The target is a chemokine interleukin-8-like domain-containing protein from Tachysurus vachellii, possibly just one domain of it.

Target sequence: MTEGLFIQQPRCKCTKTIPMKFPDHLIVKMEKFQPGPHCKNTEIIATVKLIKLFTRCLNPDDVQVQNALKRRNLV

Starting antibody Fv, numbered sequentially along each chain: VH: EVQLQQSGAELVRAGSSVKMSCKASGYTFTNDFMNWVKQRPGQGLEWIGYIDHDDVDIKYNEKFKGKTTLTVDKSSSTAYMQLRSLTSEDSAVYFCARTNFELIPLVLPYWGQGTTLTVSS VL: DISMTQGTSSLSARLGDRVTISCRASQDVKAVVNWYQQKPDGTVSLLIYYAKFLHSGVPSRFSGSGSGTDYSLTISTLEQEDIATYFCQQTADPEATFGGGTKLEIK

The two are predicted to dock like this:
């Protein structure tokens, strides 16, 4: 966290997360963001292809999410 | 709890238009889509289209393009479906149905009670 | 577009029977298949989504299975309240398609 002359407000990309209750093959992009100055949470963002592209924040503690990260070498 | 209350039964003449409503109540879910589904008497279900609650994203089944206009009024949490140039083929029960945030559009855990439309010649 | 065929339009079974309702897609839908129940009063409810996930509040006697083009809904022990019409739905393409329905009756 930044000290001194300025203070930055935390800005997480995810306001809420979901468990992974959909097939893995629907995920076309998966990104893992480590905790940092702007967000103290690990953030897992998946782009899911169905009738169009949807972006969803996934719960890092969900077993299926962890398995999906492992399959993509994002551990 | 999410509840979807649809407008009452309609009896209309062929060639006219009708606009029916679907009012959502309970907690508001973000990234929710309102879907509309047609069921003709004694037959299956037919997806009409969806509209994002912010009306930025609208998708129609190709069979219903030109027949149907989907709109929303965010201030009253009410979705509308207008059908134009009515024929006897449009006589059916019409459902509104909605997702929740954890499900992707077209997976429909919440359904209204249906609105019966009868088109007279 | 992808068509969904429920080969049995009407099915009779006894209370306590194991009932299986089938649905076939015209092409691989990659398990993006949902199941709905419509009670005689017209009420529609989601049972199963993405082929196998049980929707919250749905009795555990309901289950779904399948892959590729072939999917099924199973009721392990039929109960009186299960009198309804059952619809499969694919949502793998934008035109989302329902099967024709299978009406389940108790004999």
């Amino acid at each position: 966290m930044t000290e001194g002359l300025f203070i930055q407000q935390p800005r997480c990309k995810c306001t809420k997360t979901i468990p992974m209750k959909f097939p893995d093959h629907l995920i076309v992009k998966m990104e893992k963001f480590q905790p940092g100055p702007h967000c103290k949470n690990t953030e897992i963002i998946a782009t899911v292809k169905l009738i169009k592209l949807f972006t969803r924040c996934l719960n890092p503690d969900d077993v299926q999410v962890q398995n999906a990260l492992k399959r993509r070498n994002l551990v | 709890e999410v509840q979807l209350q649809q407008s009452g039964a309609e009896l209309v003449r062929a060639g006219s238009s009708v606009k029916m409503s679907c009012k959502a109540s309970g907690y508001t879910f973000t990234n929710d889509f309102m879907n509309w589904v047609k069921q003709r008497p004694g037959q299956g279900l037919e997806w009409i289209g969806y509209i994002d609650h912010d009306d930025v994203d609208i998708k129609y089944n190709e069979k219903f393009k030109g027949k149907t206009t989907l709109t929303v009024d965010k201030s009253s949490s009410t979705a509308y479906m207008q059908l134009r140039s009515l024929t006897s083929e449009d006589s059916a029960v019409y459902f509104c149905a909605r997702t929740n945030f954890e499900l992707i559009p077209l997976v429909l855990p919440y359904w209204g009670q249906g609105t019966t439309l009868t088109v007279s010649s | 577009d992808i068509s969904m065929t429920q080969g049995t339009s009407s099915l009779s079974a006894r209370l306590g029977d194991r009932v299986t309702i089938s649905c076939r897609a015209s092409q691989d839908v990659k398990a993006v298949v949902n199941w709905y129940q419509q009670k005689p009063d017209g009420t529609v409810s989601l049972l199963i989504y993405y082929a196998k996930f049980l929707h919250s509040g749905v009795p555990s006697r309901f289950s779904g299975s399948g892959s590729g083009t072939d999917y099924s809904l199973t009721i392990s022990t039929l109960e009186q309240e299960d009198i309804a019409t059952y619809f499969c739905q694919q949502t793998a393409d934008p035109e989302a398609t329902f099967g024709g329905g299978t009406k389940l009756e108790i004999k």

Every structure and every change in binding described here is a computed prediction, not a measurement.

Problem: Heavy-chain Phe101, in CDR-H3, lies against the target's Lys16, Ile18 and Arg56 and makes a backbone hydrogen bond to Arg56. What does F101S do?

Solution: The mutation is predicted to be harmless, but with no gain it is not kept. Serine only grazes Arg56, and heavy-chain Glu102 leaves the target's Ile18. Light-chain Phe53 picks up the target's Phe22, which may compensate, or the ring may matter less than its contacts suggest.

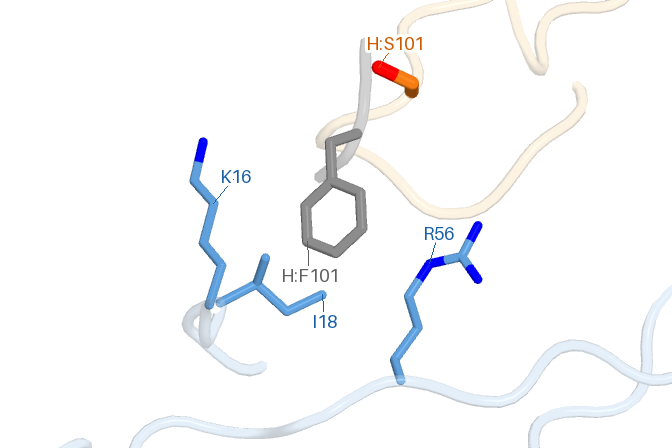
Heavy-chain F101S, with the old side chain in gray, the new one in orange and the target's Lys16, Ile18 and Arg56 in blue. Throughout, dashed lines are the polar contacts of just the one model drawn; the text goes by what most predictions agree on, which may be fewer bonds.

Problem: Light-chain Pro94, in CDR-L3, touches the target's Ile51. What happens when light-chain P94F is paired with heavy-chain F101M, which replaces the ring beside the target's Lys16, Ile18 and Arg56?

Solution: Predicted affinity falls, and the starting design stays. The complex cannot be modelled reliably, so the new contacts are unknown and neither mutation can be singled out.

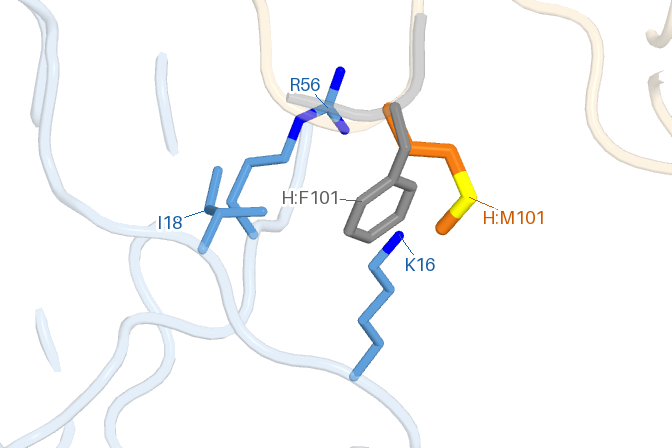
Heavy-chain F101M near the target's Lys16, Ile18 and Arg56.

Problem: Heavy-chain Pro105, in CDR-H3, rests on the target's Phe54. How does P105L fare?

Solution: The predicted effect is positive, and this becomes the best design so far. Leucine reaches the target's Ile51 as well as Phe54, while heavy-chain Tyr50 lets go of Ile51. Heavy-chain Glu102 gains contact with the target's Pro19 and a salt bridge to Lys21. Leucine probably covers the hydrophobic surface better, and removing proline may let the loop settle differently.

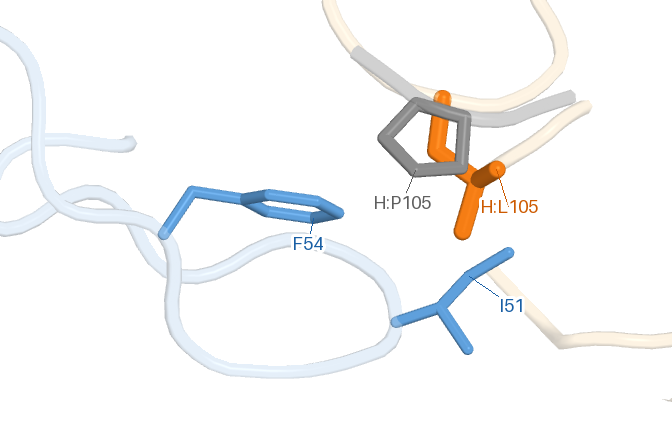
Heavy-chain P105L beside the target's Ile51 and Phe54.

Problem: Heavy-chain Leu103, in the same loop, leans on the target's Lys21. What follows from L103Q?

Solution: Predicted affinity falls sharply, and the mutation is dropped. No dependable binding pose emerges. In this design, leucine may support the loop or cover the lysine's hydrocarbon stem in a way that polar glutamine does not.

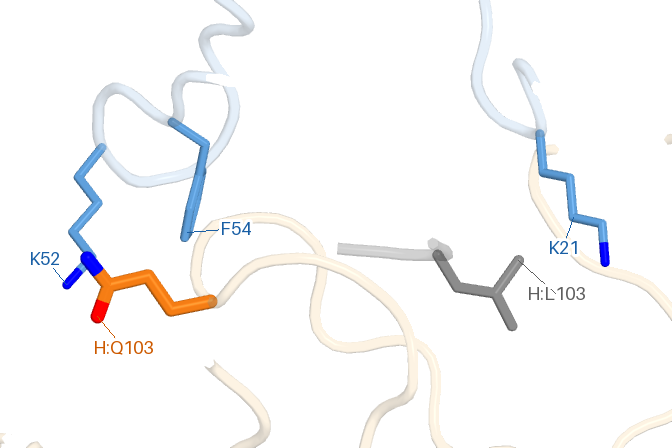
Heavy-chain L103Q laid onto the earlier design's pose, with the target's Lys21, Lys52 and Phe54.

Problem: Heavy-chain Asp57, in CDR-H2, forms a salt bridge with the target's Lys52. What is the effect of D57N?

Solution: It is predicted to be harmful, so aspartate stays. Asparagine hardly reaches Lys52. Elsewhere, heavy-chain Phe29 meets the target's Lys16, and heavy-chain Ile104 loses the target's Arg56. Because asparagine has nearly the same shape as aspartate, the missing charge is the likeliest cause.

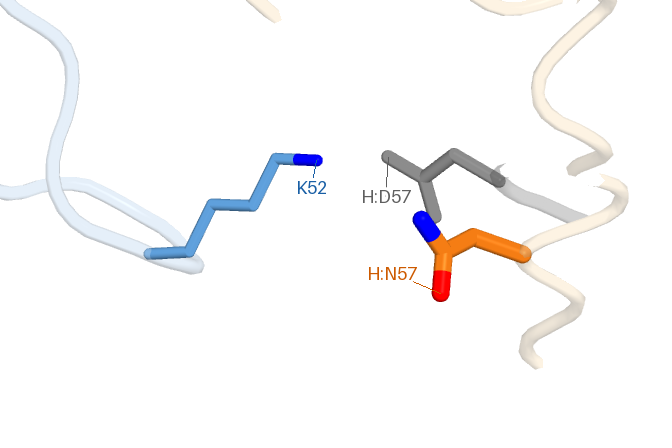
Heavy-chain D57N beside the target's Lys52.

Problem: Heavy-chain Leu105 touches the target's Ile51 and Phe54, and light-chain Pro94 also touches Ile51. How does a design with heavy-chain L105R and light-chain P94W compare?

Solution: The predicted effect is strongly negative, and both mutations are discarded. The placement of the antibody becomes uncertain. Arginine would bring positive charge to a hydrophobic patch next to the target's Lys52, and tryptophan might crowd Ile51, but their effects cannot be separated.

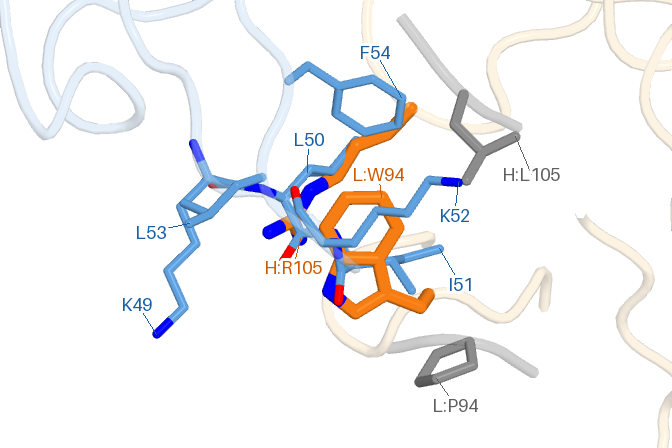
Heavy-chain L105R and light-chain P94W laid onto the earlier design's pose, with the target's Lys49, Leu50, Ile51, Lys52, Leu53 and Phe54.

Problem: Heavy-chain Phe33, in CDR-H1, only brushes the target's Lys52 and Phe54. What comes of F33K?

Solution: Predicted affinity falls, and phenylalanine is retained. There is no trustworthy pose to inspect. The new lysine may repel Lys52, or the ring may help hold the antibody's own loops in place.

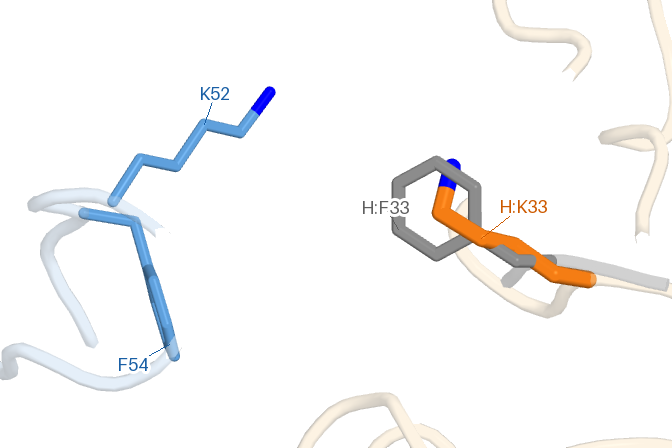
Heavy-chain F33K near the target's Lys52 and Phe54.

Problem: Heavy-chain Ile104, in CDR-H3, sits among the target's Phe22, Leu50, Phe54 and Arg56. What does its isomer do in I104L?

Solution: This mutation is predicted to be helpful and joins P105L in the best design so far. Leucine keeps the same partners, but its neighbors gain some: heavy-chain Glu102 now lies against the target's Lys21, heavy-chain Leu105 against Lys52, and light-chain Tyr50 against Leu50. Moving the side chain's branch away from the backbone probably lets this region fit more closely.

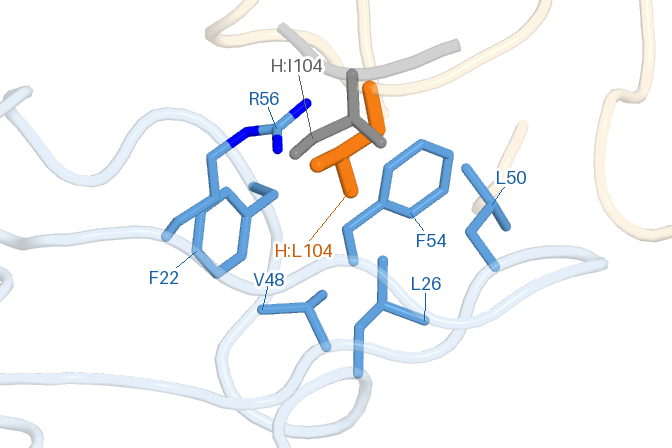
Heavy-chain I104L among the target's Phe22, Leu26, Val48, Leu50, Phe54 and Arg56.

Problem: Heavy-chain Asn31, in CDR-H1, has no lasting contact, while heavy-chain Leu105 touches the target's Ile51, Lys52 and Phe54. What do N31D and L105K do together?

Solution: The pair is predicted to be harmful and is not carried forward. Asp31 forms a salt bridge with the target's Lys16, but Lys105 holds only Phe54. Heavy-chain Glu102 also loses its packing against the target's Lys21, and heavy-chain Leu104 loses Arg56. Lost hydrophobic contact and a positive charge near Lys52 plausibly outweigh the new bridge.

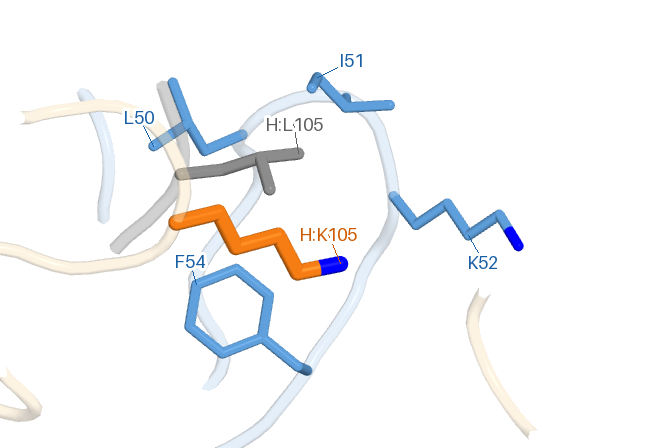
Heavy-chain L105K with the target's Leu50, Ile51, Lys52 and Phe54.

Problem: Light-chain Val32, in CDR-L1, touches the target's Leu50, and light-chain Pro94 touches Ile51. What is the result of V32L with P94F?

Solution: Predicted affinity rises, and both mutations enter the best design so far. Leu32 spans the target's Leu26 and Leu50, while Phe94 stays on Ile51. Heavy-chain Leu105 gains the target's Leu50, although heavy-chain Leu106 loses Ile51. Larger nonpolar side chains seem to fill this area better, but the credit belongs to the pair.

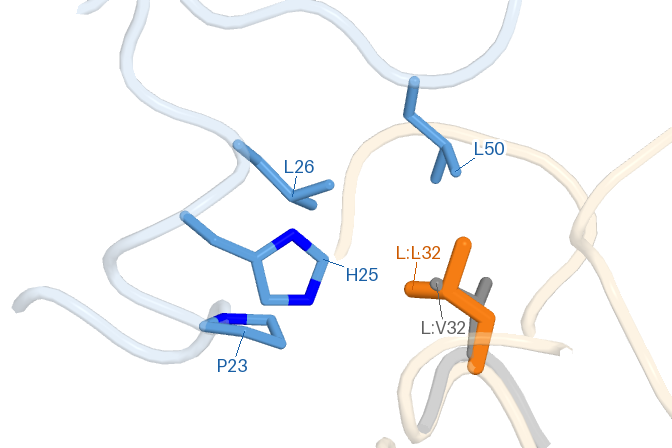
Light-chain V32L with the target's Pro23, His25, Leu26 and Leu50.

Problem: Light-chain Phe53, in CDR-L2, has no consistent target contact in the current design. How does adding a hydroxyl through F53Y affect it?

Solution: The predicted effect is neutral, so the mutation is left out. Heavy-chain Leu103 settles against the target's Lys21, but the tyrosine finds no steady partner. Its hydroxyl probably faces solvent.

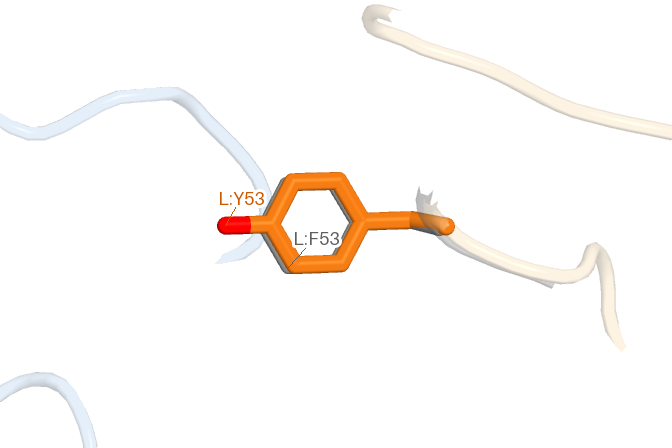
Light-chain F53Y, with no target residue close enough to be drawn.

Problem: Heavy-chain Asn31 still lacks a stable contact. What does N31D do alone?

Solution: Predicted affinity holds steady, and the best design so far is unchanged. Aspartate only skims the target's Lys16, while heavy-chain Leu103 gains contact with Lys21. So loose an encounter between charges probably adds little. The result also points to L105K as the trouble in the earlier pair, although the light chain has changed since then.

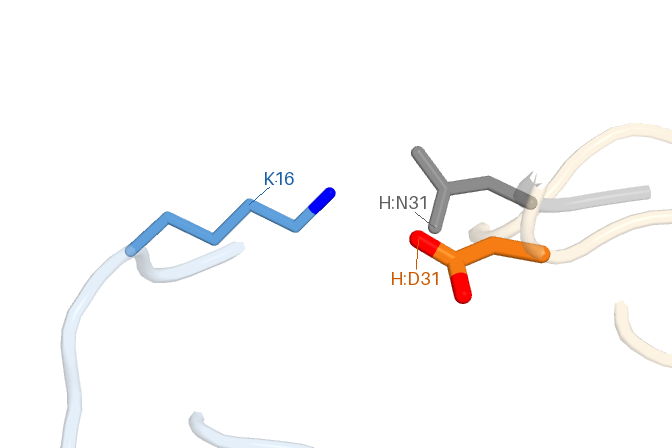
Heavy-chain N31D near the target's Lys16.

Problem: Light-chain Lys30, in CDR-L1, makes a backbone hydrogen bond with the target's His25. What happens with K30R?

Solution: The swap is predicted to be harmless, though it offers no gain and is not adopted. Arginine preserves both the charge and the hydrogen bond. A bond involving backbone may depend little on which long, basic side chain is present.

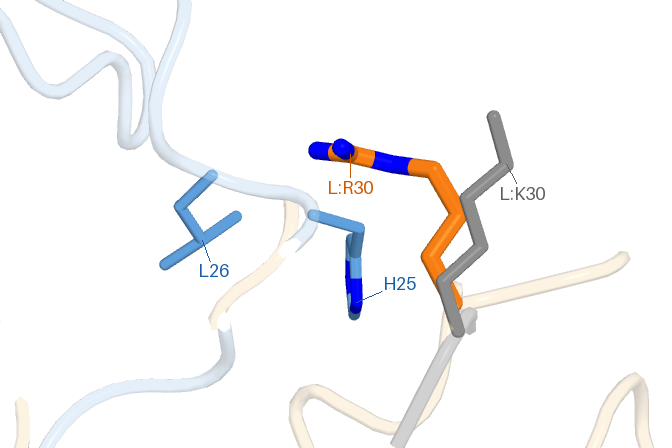
Light-chain K30R beside the target's His25 and Leu26.

Problem: Heavy-chain Leu105 now touches the target's Leu50, Ile51, Lys52 and Phe54. How does L105W fare there?

Solution: It is predicted to be very harmful, and leucine remains. Tryptophan touches the same residues, and heavy-chain Leu103 gains the target's Lys21. However, heavy-chain Leu104 loses the target's Phe54, and light-chain Tyr50 loses the target's Leu50. The bulky ring probably pushes its neighbors out of place, so keeping the same partners need not mean keeping the same fit.

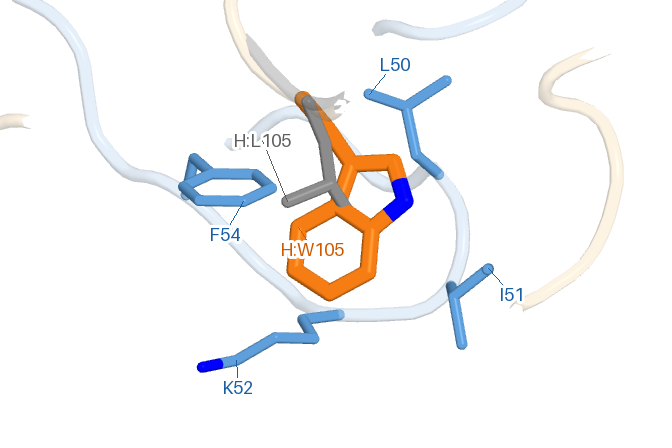
Heavy-chain L105W among the target's Leu50, Ile51, Lys52 and Phe54.

Problem: Light-chain Tyr50, in CDR-L2, lies across the target's Lys21, Phe22, Pro23 and Leu50. What is the effect of Y50Q?

Solution: Predicted affinity falls steeply, so tyrosine stays. The modelling no longer settles on a convincing pose. Glutamine can form hydrogen bonds, but it lacks the broad, flat face that probably suits this largely nonpolar surface.

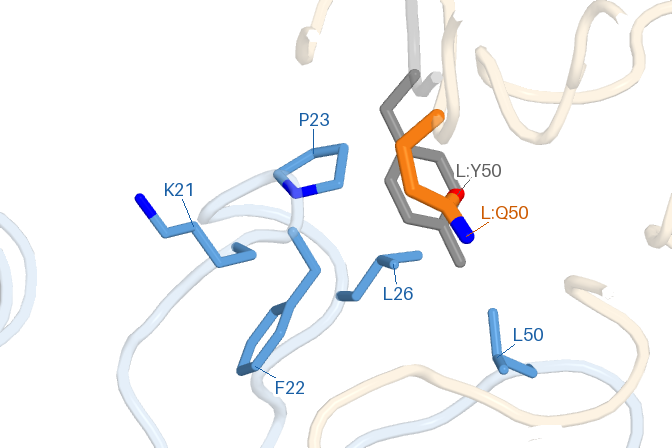
Light-chain Y50Q near the target's Lys21, Phe22, Pro23, Leu26 and Leu50.

Problem: Heavy-chain Leu103 now makes only glancing contact with the target's Lys21 and Leu50. What does L103Q do in this setting?

Solution: Here the predicted effect is neutral, and the mutation is not kept. Glutamine has no steady partner. Heavy-chain Glu102 loses the target's Lys21, salt bridge included, and heavy-chain Leu105 loses Ile51. Meanwhile, light-chain Phe53 gains the target's Lys21 and Phe22, and light-chain Lys30 packs against His25. The same mutation was predicted to be very harmful earlier, so the intervening changes may have made the interface less dependent on Leu103.

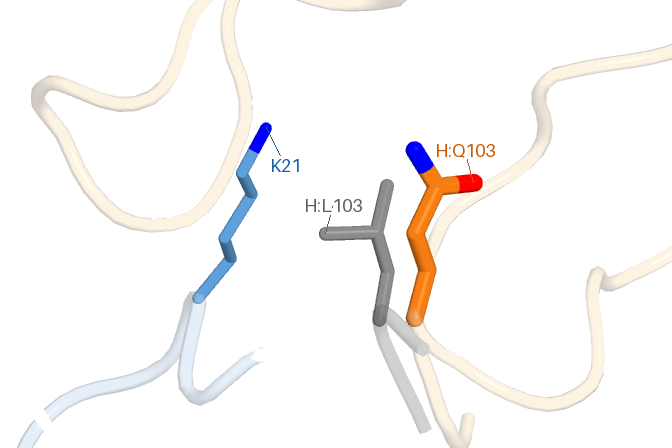
Heavy-chain L103Q near the target's Lys21.

Problem: Light-chain Lys30 has its backbone hydrogen bond with the target's His25, and light-chain Phe53 has no regular partner. What comes of combining K30R and F53Y?

Solution: Predicted affinity is about the same, and neither is taken up. Arg30 keeps the hydrogen bond, and Tyr53 still makes no lasting contact. As when each was tried alone, they appear to add nothing new to the interface.

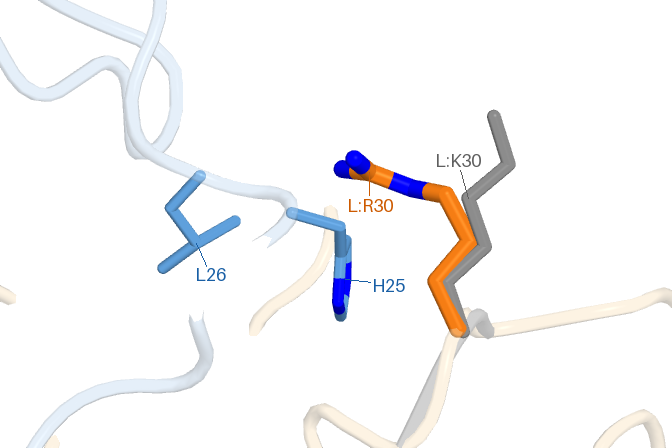
Light-chain K30R with the target's His25 and Leu26.

Problem: Heavy-chain Leu105 contacts the target's Leu50, Ile51, Lys52 and Phe54, and light-chain Phe94 contacts Ile51. How do heavy-chain L105V and light-chain F94L perform together?

Solution: They are predicted to be harmless but no improvement, so the best design so far stands. Val105 gives up only Lys52, and Leu94 stays on Ile51. Heavy-chain Asp57, Leu104 and Leu106 gain packing against the target's Lys52, Val48 and Ile51, respectively. Neighbors seem able to make up for these smaller, still hydrophobic side chains.

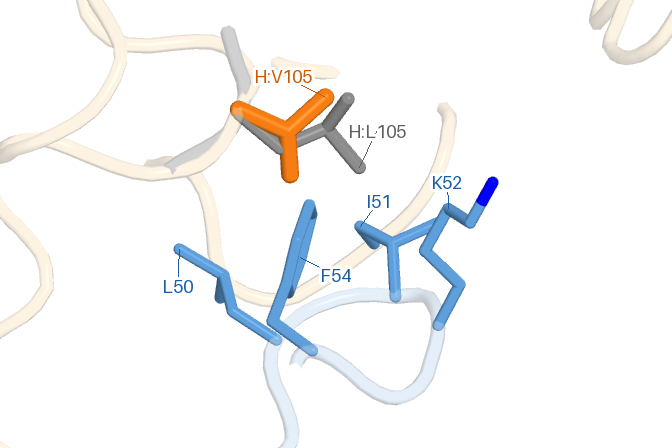
Heavy-chain L105V among the target's Leu50, Ile51, Lys52 and Phe54.

The best design overall carries heavy-chain I104L and P105L with light-chain V32L and P94F. It is predicted to bind far better than the starting antibody, and its interface is modelled with confidence.

Final sequence: VH: EVQLQQSGAELVRAGSSVKMSCKASGYTFTNDFMNWVKQRPGQGLEWIGYIDHDDVDIKYNEKFKGKTTLTVDKSSSTAYMQLRSLTSEDSAVYFCARTNFELLLLVLPYWGQGTTLTVSS VL: DISMTQGTSSLSARLGDRVTISCRASQDVKALVNWYQQKPDGTVSLLIYYAKFLHSGVPSRFSGSGSGTDYSLTISTLEQEDIATYFCQQTADFEATFGGGTKLEIK

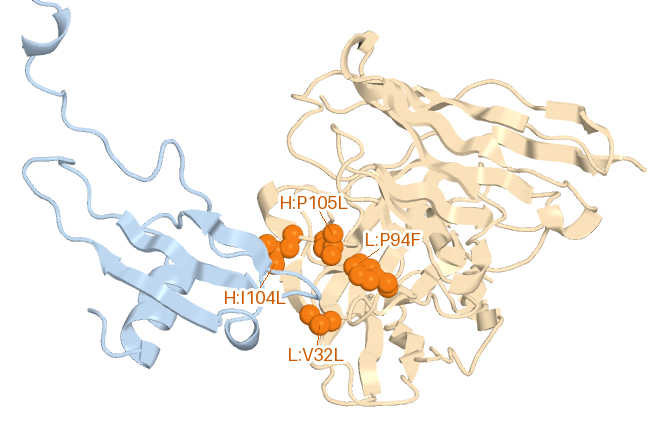
The whole final complex, with the target in pale blue, the antibody in pale orange and the side chains that differ from the start as orange spheres.

The predictions favor a binder that covers the target's Phe22, Leu26, Leu50, Ile51 and Phe54 with well-fitted nonpolar side chains. Leucine suits heavy-chain positions 104 and 105. Light-chain Leu32 and Phe94 are favored as a pair, and valine at heavy-chain 105 with leucine at light-chain 94 does about as well. Light-chain position 50 favors its tyrosine ring, laid over the target's Lys21, Phe22 and Pro23.

Around that core, the predictions favor an acidic side chain at heavy-chain 57, facing the target's Lys52. Heavy-chain Glu102 likewise pairs with the target's Lys21, though it was never mutated. Heavy-chain 31 and light-chain 30 and 53 show no preference among the residues tried. Heavy-chain 101 tolerated serine in the starting design, and the tolerance of heavy-chain 103 depends on the rest of the antibody.

The predictions argue against tryptophan at heavy-chain 105, against removing the ring at light-chain 50 or the charge at heavy-chain 57, and against lysine at heavy-chain 33. Positive charge at heavy-chain 105 also looks unfavorable, although it was only tried alongside other mutations.